The target is a bacterial phosphohistidine phosphatase.

Target sequence: MKKLFIVRHTTKQREVPNEYDYDTELTKEGIEKATQMAQKLALENHQIDLIVASPAVRTRHTAEIFAKELEYNKTIMLNEVLYMAFVNELIETITYTYDSVDSMLIVGHNPSLTALAVTLLGFKEKFEEGAIMQIDFNCDSWIDIDKNNAKLISYTIPK

Starting minibinder sequence: PRNVHGTPAEIKRESLQLYNELRIIDRAGLFDAEEKANFDEVKKLKPAMEASNDLSPEAQEFLALVLRKAAHLESR

Backbone model:
Amino acid sequence: MKKLFIVRHTTKQREVPNEYDYDTELTKEGIEKATQMAQKLALENHQIDLIVASPAVRTRHTAEIFAKELEYNKTIMLNEVLYMAFVNELIETITYTYDSVDSMLIVGHNPSLTALAVTLLGFKEKFEEGAIMQIDFNCDSWIDIDKNNAKLISYTIPK
Amino acid sequence: PRNVHGTPAEIKRESLQLYNELRIIDRAGLFDAEEKANFDEVKKLKPAMEASNDLSPEAQEFLALVLRKAAHLESR
Repeated sequence: MKKLFIVRHTTKQREVPNEYDYDTELTKEGIEKATQMAQKLALENHQIDLIVASPAVRTRHTAEIFAKELEYNKTIMLNEVLYMAFVNELIETITYTYDSVDSMLIVGHNPSLTALAVTLLGFKEKFEEGAIMQIDFNCDSWIDIDKNNAKLISYTIPK
Repeated sequence: PRNVHGTPAEIKRESLQLYNELRIIDRAGLFDAEEKANFDEVKKLKPAMEASNDLSPEAQEFLALVLRKAAHLESR
């Protein structure tokens, strides 16, 4: 059994020119939402073995908030591919995760997160800003994940 | 970063990859009516973009439209 938690970063500053998108920060509201969503996840008592994030400022900050609330004391793995991730690259990143990792949390961006959810689950909604999705895979290795062993456990949208 | 810098061939390749992500969302029926109409415009440009060379105005127009649609989805 492998567990994947997918997080889309929370509310970012608006009206930032595209050339500065990489450095766009979370708003105060975004920080508060990320804290609340991370606290909600922490109440479920999951042991998160690996946190991987896009290195963009908004996704890194979201991941740091989650790490703090989950009492995750390991390094957050920053992977540049997640900022430029196309859905196939995102799946590839997940599938090459070491099998000593049983539970993995990723922090990313649309449209790739919506495309990932559609590909793995046939998901029928756009991935919402600040949402948390849990997918369990009925397999023993990340290399074996696919739509046939994927099960949506929860999809939680911030209020 | 998704800011497309590089050779014309790299720009064309990346625009097609982004188009294919949007197409996954389109095939799933997840665009609203306005988003669907806008993506249908992108679909009309794809044959001309594919037939053109890597430096063509068609490839540049296709890229500009797919980037705008992706930014719209990221803002939502």

All structures and binding outcomes here are computed predictions, and none has been measured in the laboratory.

The first candidate carries A28→H in helix 1 of the binder. As far as binding the target goes, this substitution is predicted to be highly detrimental. A28 rests its methyl group against the target's V118, and with histidine there the binder can no longer be placed reliably. The likely reason is that an imidazole ring needs more room than this spot offers. The starting design remains the incumbent, the best design so far and the basis for the next candidate.

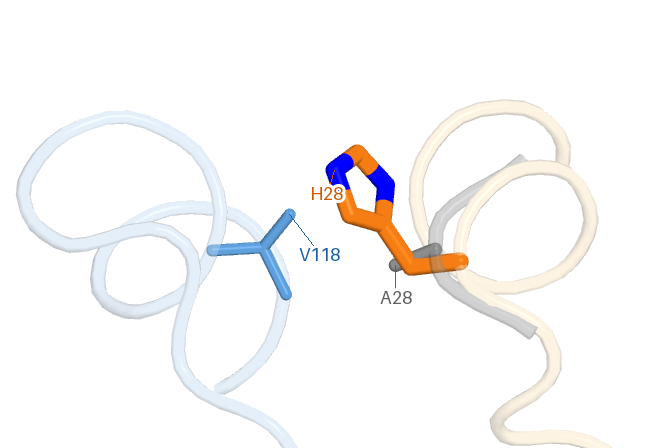
Binder substitution A28→H beside target V118, with the old side chain in gray, the new one in orange and target residues in blue. Here and below, any dashes link polar atoms that lie close in one sampled model; the text follows the consensus of the predictions, so the two can differ.

Next comes E14→D, also in helix 1. Owing to this substitution, the modelled complex strengthens. E14 only grazes the target's F86, whereas D14 settles against the ring. Elsewhere, binder P1 gains contact with target V81, binder E74 meets target M84, and binder R76 is no longer near the like charge of target K126. Aspartate keeps the negative charge but is a methylene shorter, so the benefit probably comes from fit. This candidate becomes the incumbent.

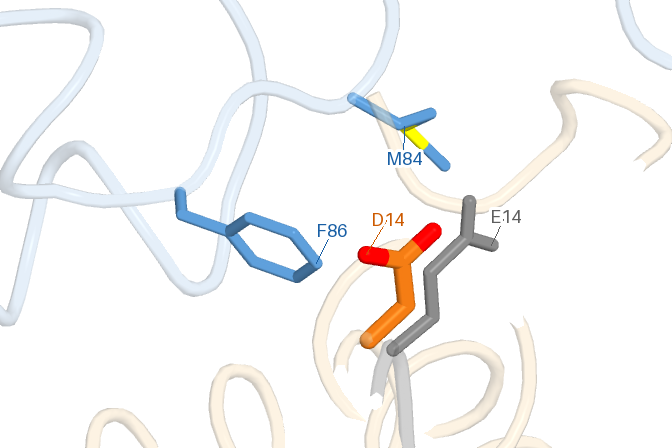
Binder substitution E14→D with target M84 and F86.

Should A28→W be adopted, the target is expected to be held far more weakly. Alanine's contact with target V118 gives way to a complex with no dependable arrangement. Tryptophan is more hydrophobic than histidine yet has the same effect, which points to bulk as the shared problem. A28 stays.

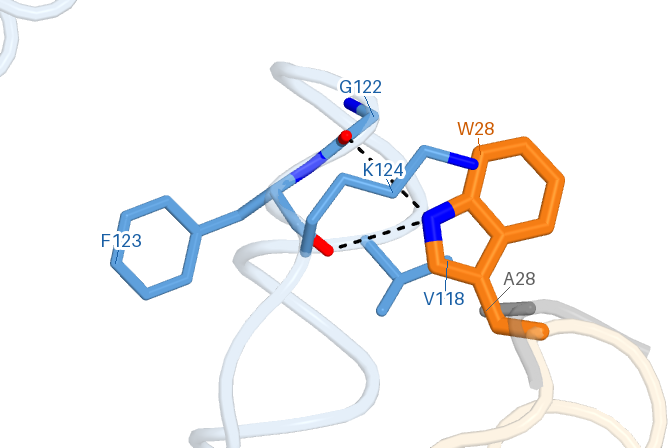
Binder substitution A28→W with target V118, G122, F123 and K124.

The L30→F variant, modelled in complex with the target, is seemingly a much weaker binder. L30 sits in the loop after helix 1 and lies against target K124 and E125, charged residues whose carbon stems can still support a nonpolar neighbour. With phenylalanine, no trustworthy binding mode emerges, perhaps because a rigid, flat ring cannot occupy the space that suits leucine. The incumbent is unchanged.

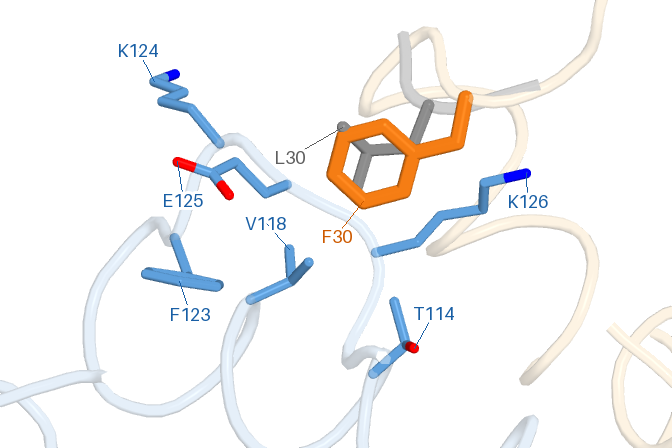
Binder substitution L30→F with target T114, V118 and F123 through K126.

In mutant L30→S, predicted target binding is diminished. Serine still touches target E125 and forms a hydrogen bond to the backbone of target K124, in place of leucine's packing there. Binder E21 gains contact with target V87 but loses target P111, and binder D14 parts from target F86. A new hydrogen bond apparently does not repay the lost packing, and leucine is retained.

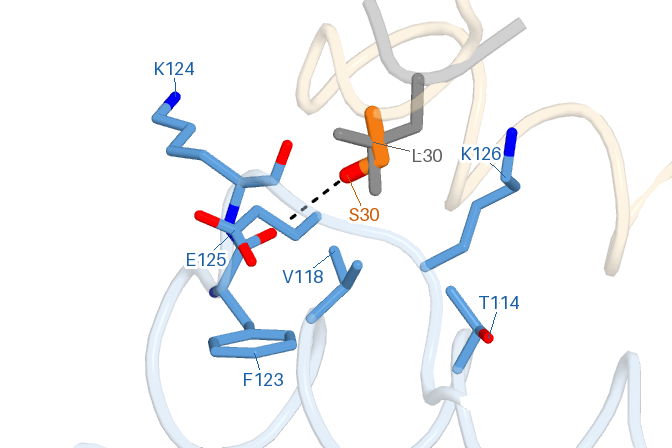
Binder substitution L30→S with target T114, V118 and F123 through K126.

The next candidate combines P1→L/L18→I/E74→W. For binding the target, the set is computed to be detrimental. At the binder's N-terminus, L1 gives up proline's contact with target V81 and only brushes target Y83. In helix 1, I18 meets target F86 as leucine does.

The largest chemical change is in helix 3, where binder E74 forms a salt bridge with target R58 and hydrogen bonds to target R8, H9 and N110. Tryptophan trades these for packing against target P111, while binder R2 gains a salt bridge with target E89. Losing the polar network is a plausible cause, although the three substitutions cannot be judged separately. None is carried forward.

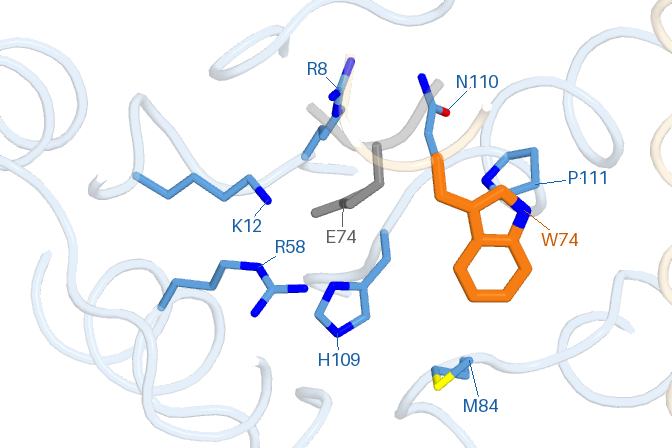
Binder substitution E74→W with target R8, K12, R58, M84, H109, N110 and P111.

Owing to E74→R alone, the predicted complex weakens sharply. Arginine lies against target M84 and P111 but makes none of glutamate's polar contacts. Nearby, binder A70 loses target P111 and binder L73 loses its backbone hydrogen bond to target R8. A new salt bridge from binder R2 to target E89 does not make up the difference. A site lined with arginines and histidines probably favors a carboxylate and repels another positive charge, so E74 stays.

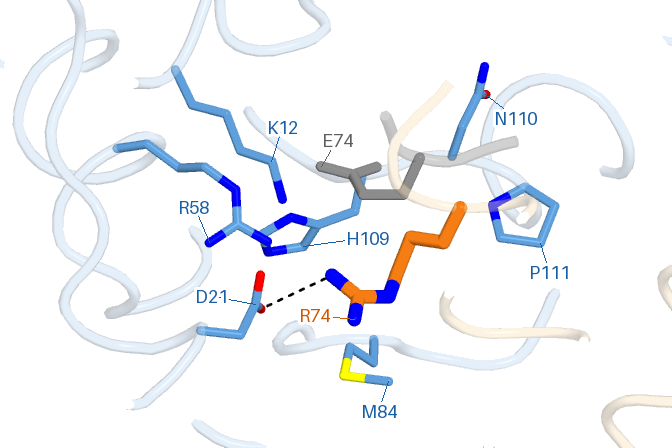
Binder substitution E74→R with target K12, D21, R58, M84, H109, N110 and P111.

Should E21→T be adopted in helix 1, the target is predicted to be held much more tightly. E21 spreads across target F86, P111, S112 and A115, hydrogen bonding to the backbones of V87 and S112. Threonine keeps the bond to V87 and nestles against V87 and P111. Salt bridges also appear from binder R2 to target E89 and from binder E74 to target R8, amid other contact changes near the binder's ends.

Burying a charge in a largely nonpolar patch is costly, and threonine may preserve the useful hydrogen bond without that cost. This candidate takes over as the incumbent.

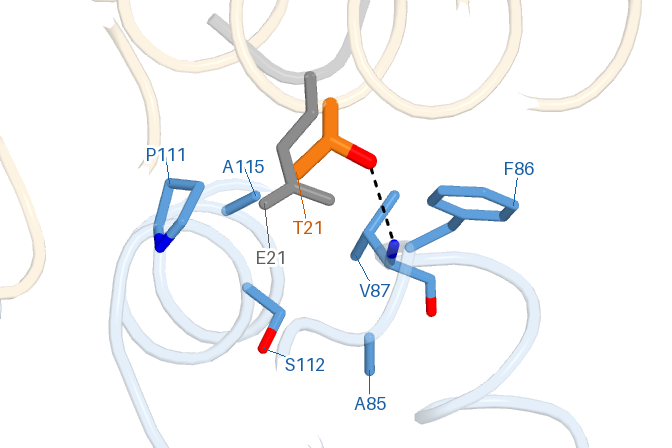
Binder substitution E21→T with target A85, F86, V87, P111, S112 and A115.

Modelled with the target, the A48→I variant seems no different as a binder. Position 48 lies in helix 2, and neither alanine nor the larger isoleucine makes lasting contact with the target from there. The incumbent stands.

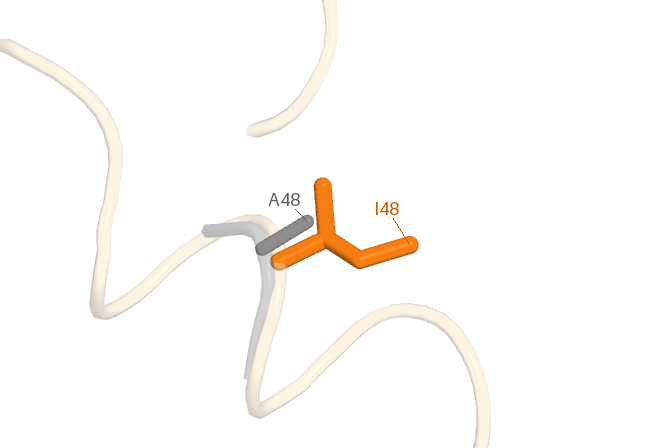
Binder substitution A48→I, with no target residue close enough to draw.

Mutant E35→F shows diminished target binding in the prediction. E35 reaches from helix 2 to form a salt bridge with target K126. Phenylalanine cannot form that bridge and finds no steady contact to replace it, and binder R2 also loses a hydrogen bond to the backbone of target V81. The charge pair appears to be worth having, and E35 is kept.

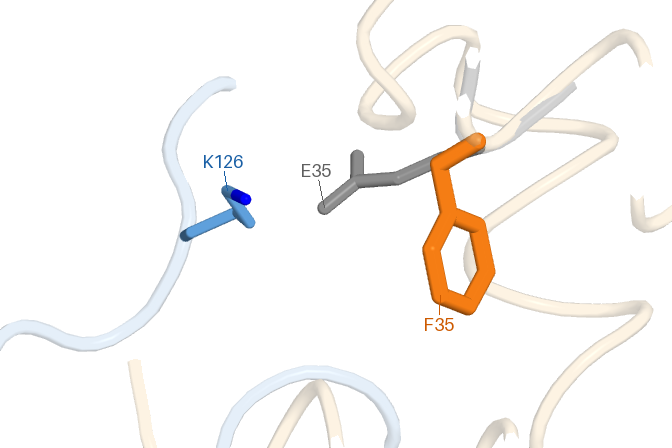
Binder substitution E35→F with target K126.

As far as predicted binding goes, T21→I is strongly detrimental. Isoleucine touches target F86 and P111 but has no hydroxyl to bond with the backbone of target V87. The salt bridge between binder E74 and target R8 disappears as well. Threonine and isoleucine both branch at the beta carbon, so the comparison suggests that the hydroxyl, the smaller size or both matter here. The incumbent keeps T21.

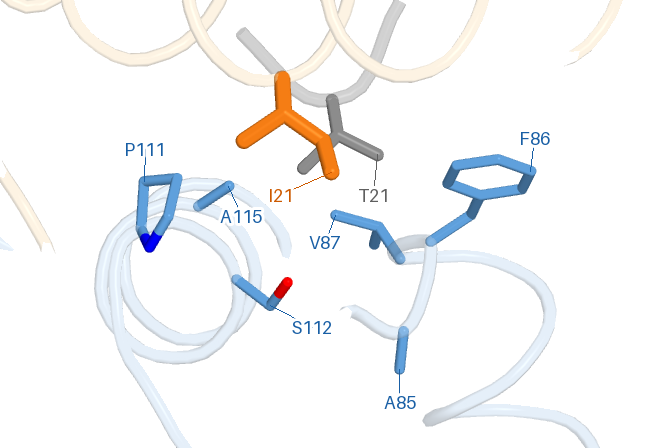
Binder substitution T21→I with target A85, F86, V87, P111, S112 and A115.

With V4→F in the binder's N-terminal loop, the computed complex strengthens. Valine has no consistent contact with the target, while phenylalanine reaches target M84. Binder R2 also shifts its hydrogen bond from the backbone of target V81 to that of M84. Aromatic rings pair well with methionine's polarizable sulfur, and this contact may help anchor the loop. The candidate is the new incumbent.

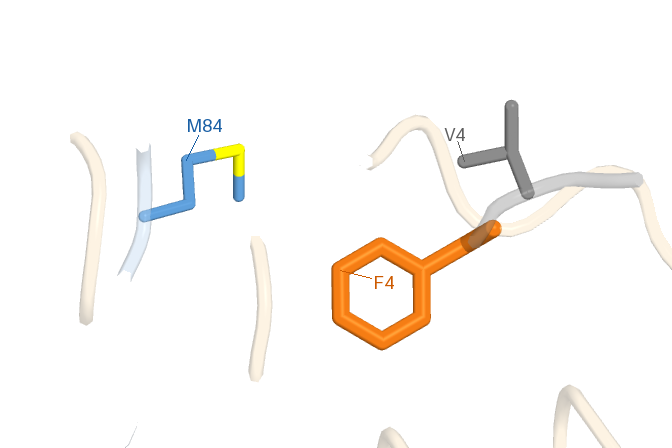
Binder substitution V4→F with target M84.

Should V42→A/A48→I/K69→V be adopted, the target is expected to be held more tightly. Positions 42 and 48 are in helix 2 and position 69 is in helix 3. None engages the target steadily before or after, so the contacts do not explain the gain. An effect on the binder's own fold is possible. A48→I is neutral by itself on an earlier incumbent, but that does not settle which substitution matters here. All three enter the incumbent.

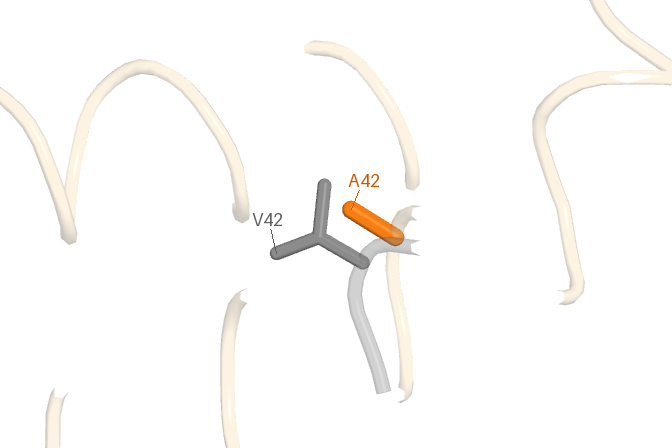
Binder substitution V42→A, with no target residue near enough to be shown.

The Q17→M variant, modelled in the complex, seemingly binds about as well as the incumbent. Glutamine and methionine both lean on target F86 from helix 1. They are similar in length, and covering the ring may matter more here than the polarity of the tip. Q17 is retained.

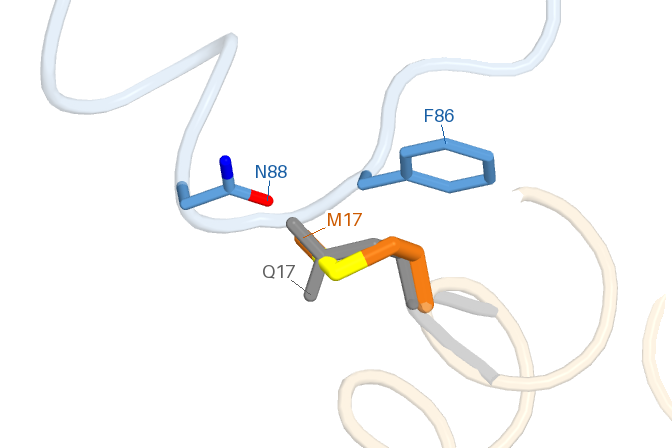
Binder substitution Q17→M with target F86 and N88.

For mutant L22→Y, computed target binding is reduced. Tyrosine keeps this helix 1 position in contact with target P111, but its neighbours rearrange: binder T21 loses P111 and picks up target F86, while binder L18 gains target M84. The larger ring may nudge the helix out of its preferred seat. The incumbent keeps leucine.

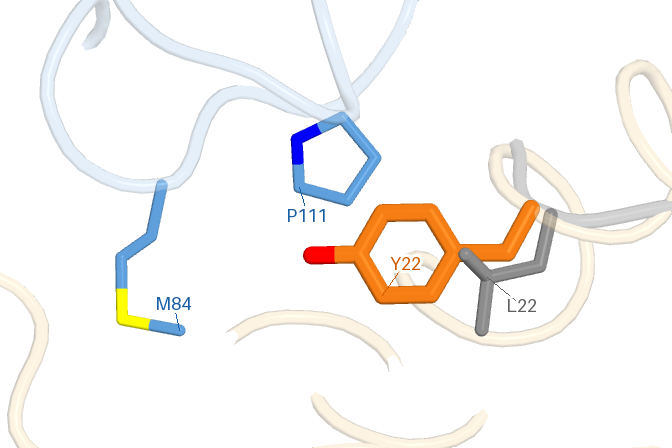
Binder substitution L22→Y with target M84 and P111.

Where binding the target is concerned, R76→E is predicted to be neutral. The binder's C-terminal residue only skims target R8 and E129, whichever charge it carries. The contrast with binder position 74 suggests that charge counts mainly where a side chain is held close to its partners. The substitution is not carried forward.

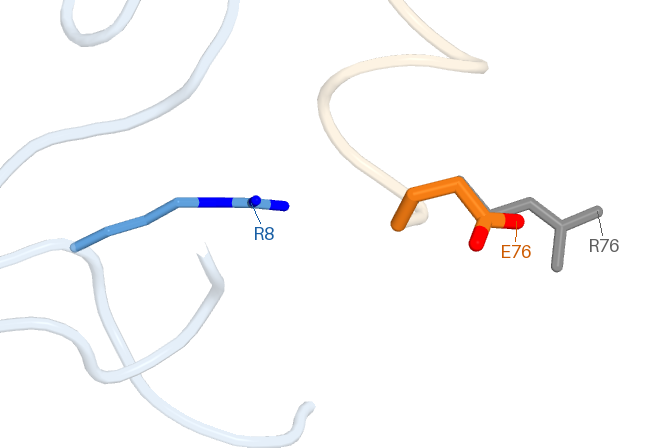
Binder substitution R76→E with target R8.

With R2→I in the N-terminal loop, the modelled complex stays about as strong as before. Isoleucine still lies against target F86 but gives up arginine's salt bridge with target E89 and its hydrogen bond to the backbone of target M84. Binder P1 moves from target Y22 and Y83 to V81, and target M84 loses binder F4 but gains binder E74. These exchanges may roughly cancel in an adaptable loop. R2 stays.

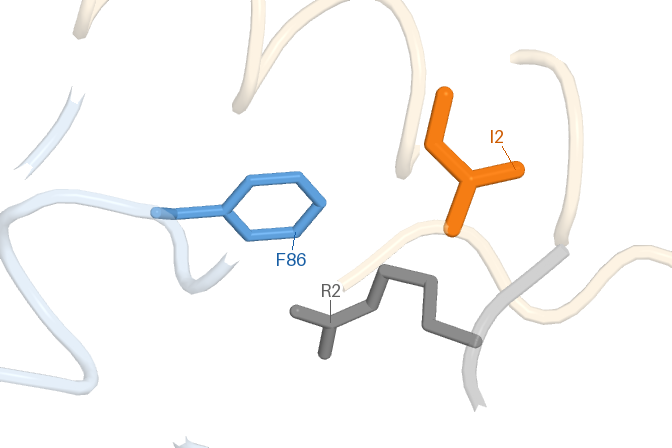
Binder substitution R2→I with target F86, the old binder laid onto the new pose.

Should I24→V be adopted, the target is predicted to be held about equally tightly. Valine is one carbon smaller, yet from helix 1 it still reaches target A115 and V118. Either branched, nonpolar side chain appears sufficient, and the incumbent is unchanged.

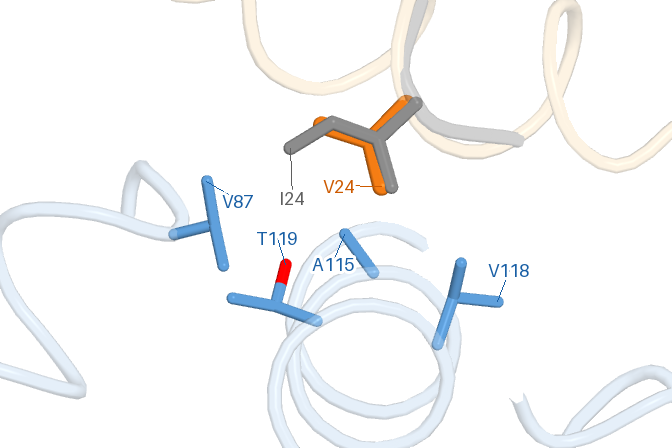
Binder substitution I24→V with target V87, A115, V118 and T119.

The best design overall carries V4→F/E14→D/E21→T/V42→A/A48→I/K69→V. It is predicted to bind far better than the starting design, and its interface is modelled with confidence.

Final sequence: PRNFHGTPAEIKRDSLQLYNTLRIIDRAGLFDAEEKANFDEAKKLKPIMEASNDLSPEAQEFLALVLRVAAHLESR

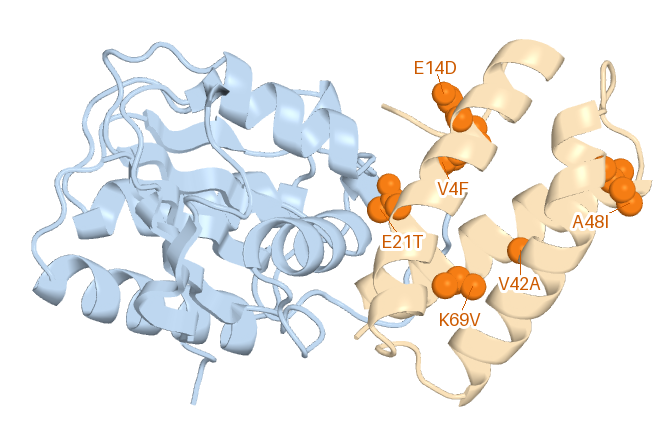
The whole final complex, with the target in pale blue, the binder in pale orange and the side chains that differ from the start as orange spheres.

Against this target, the predictions favor a binder whose helix 1 lays compact side chains across the surface formed by target F86, V87, P111, A115 and V118. On the binder, D14, Q17 and L18 gather around target F86, while L22, I24, I25 and A28 supply nonpolar packing farther along. Position 21 does best with threonine, which is small, uncharged and able to hydrogen bond to the backbone of target V87. In the loops, the predictions prefer leucine at position 30 and an aromatic ring at position 4 that reaches target M84. They also favor two acidic anchors: binder E74 among target R8, H9, R58 and H109, and binder E35 opposite target K126.

The changes to avoid, by the same predictions, are bulky rings at binder positions 22, 28 and 30, serine at 30, glutamate or isoleucine at 21, and loss of the carboxylate at 35 or 74, above all a charge reversal at 74. Binder positions 2, 17, 24 and 76 tolerate the alternatives tried, with little predicted effect on binding.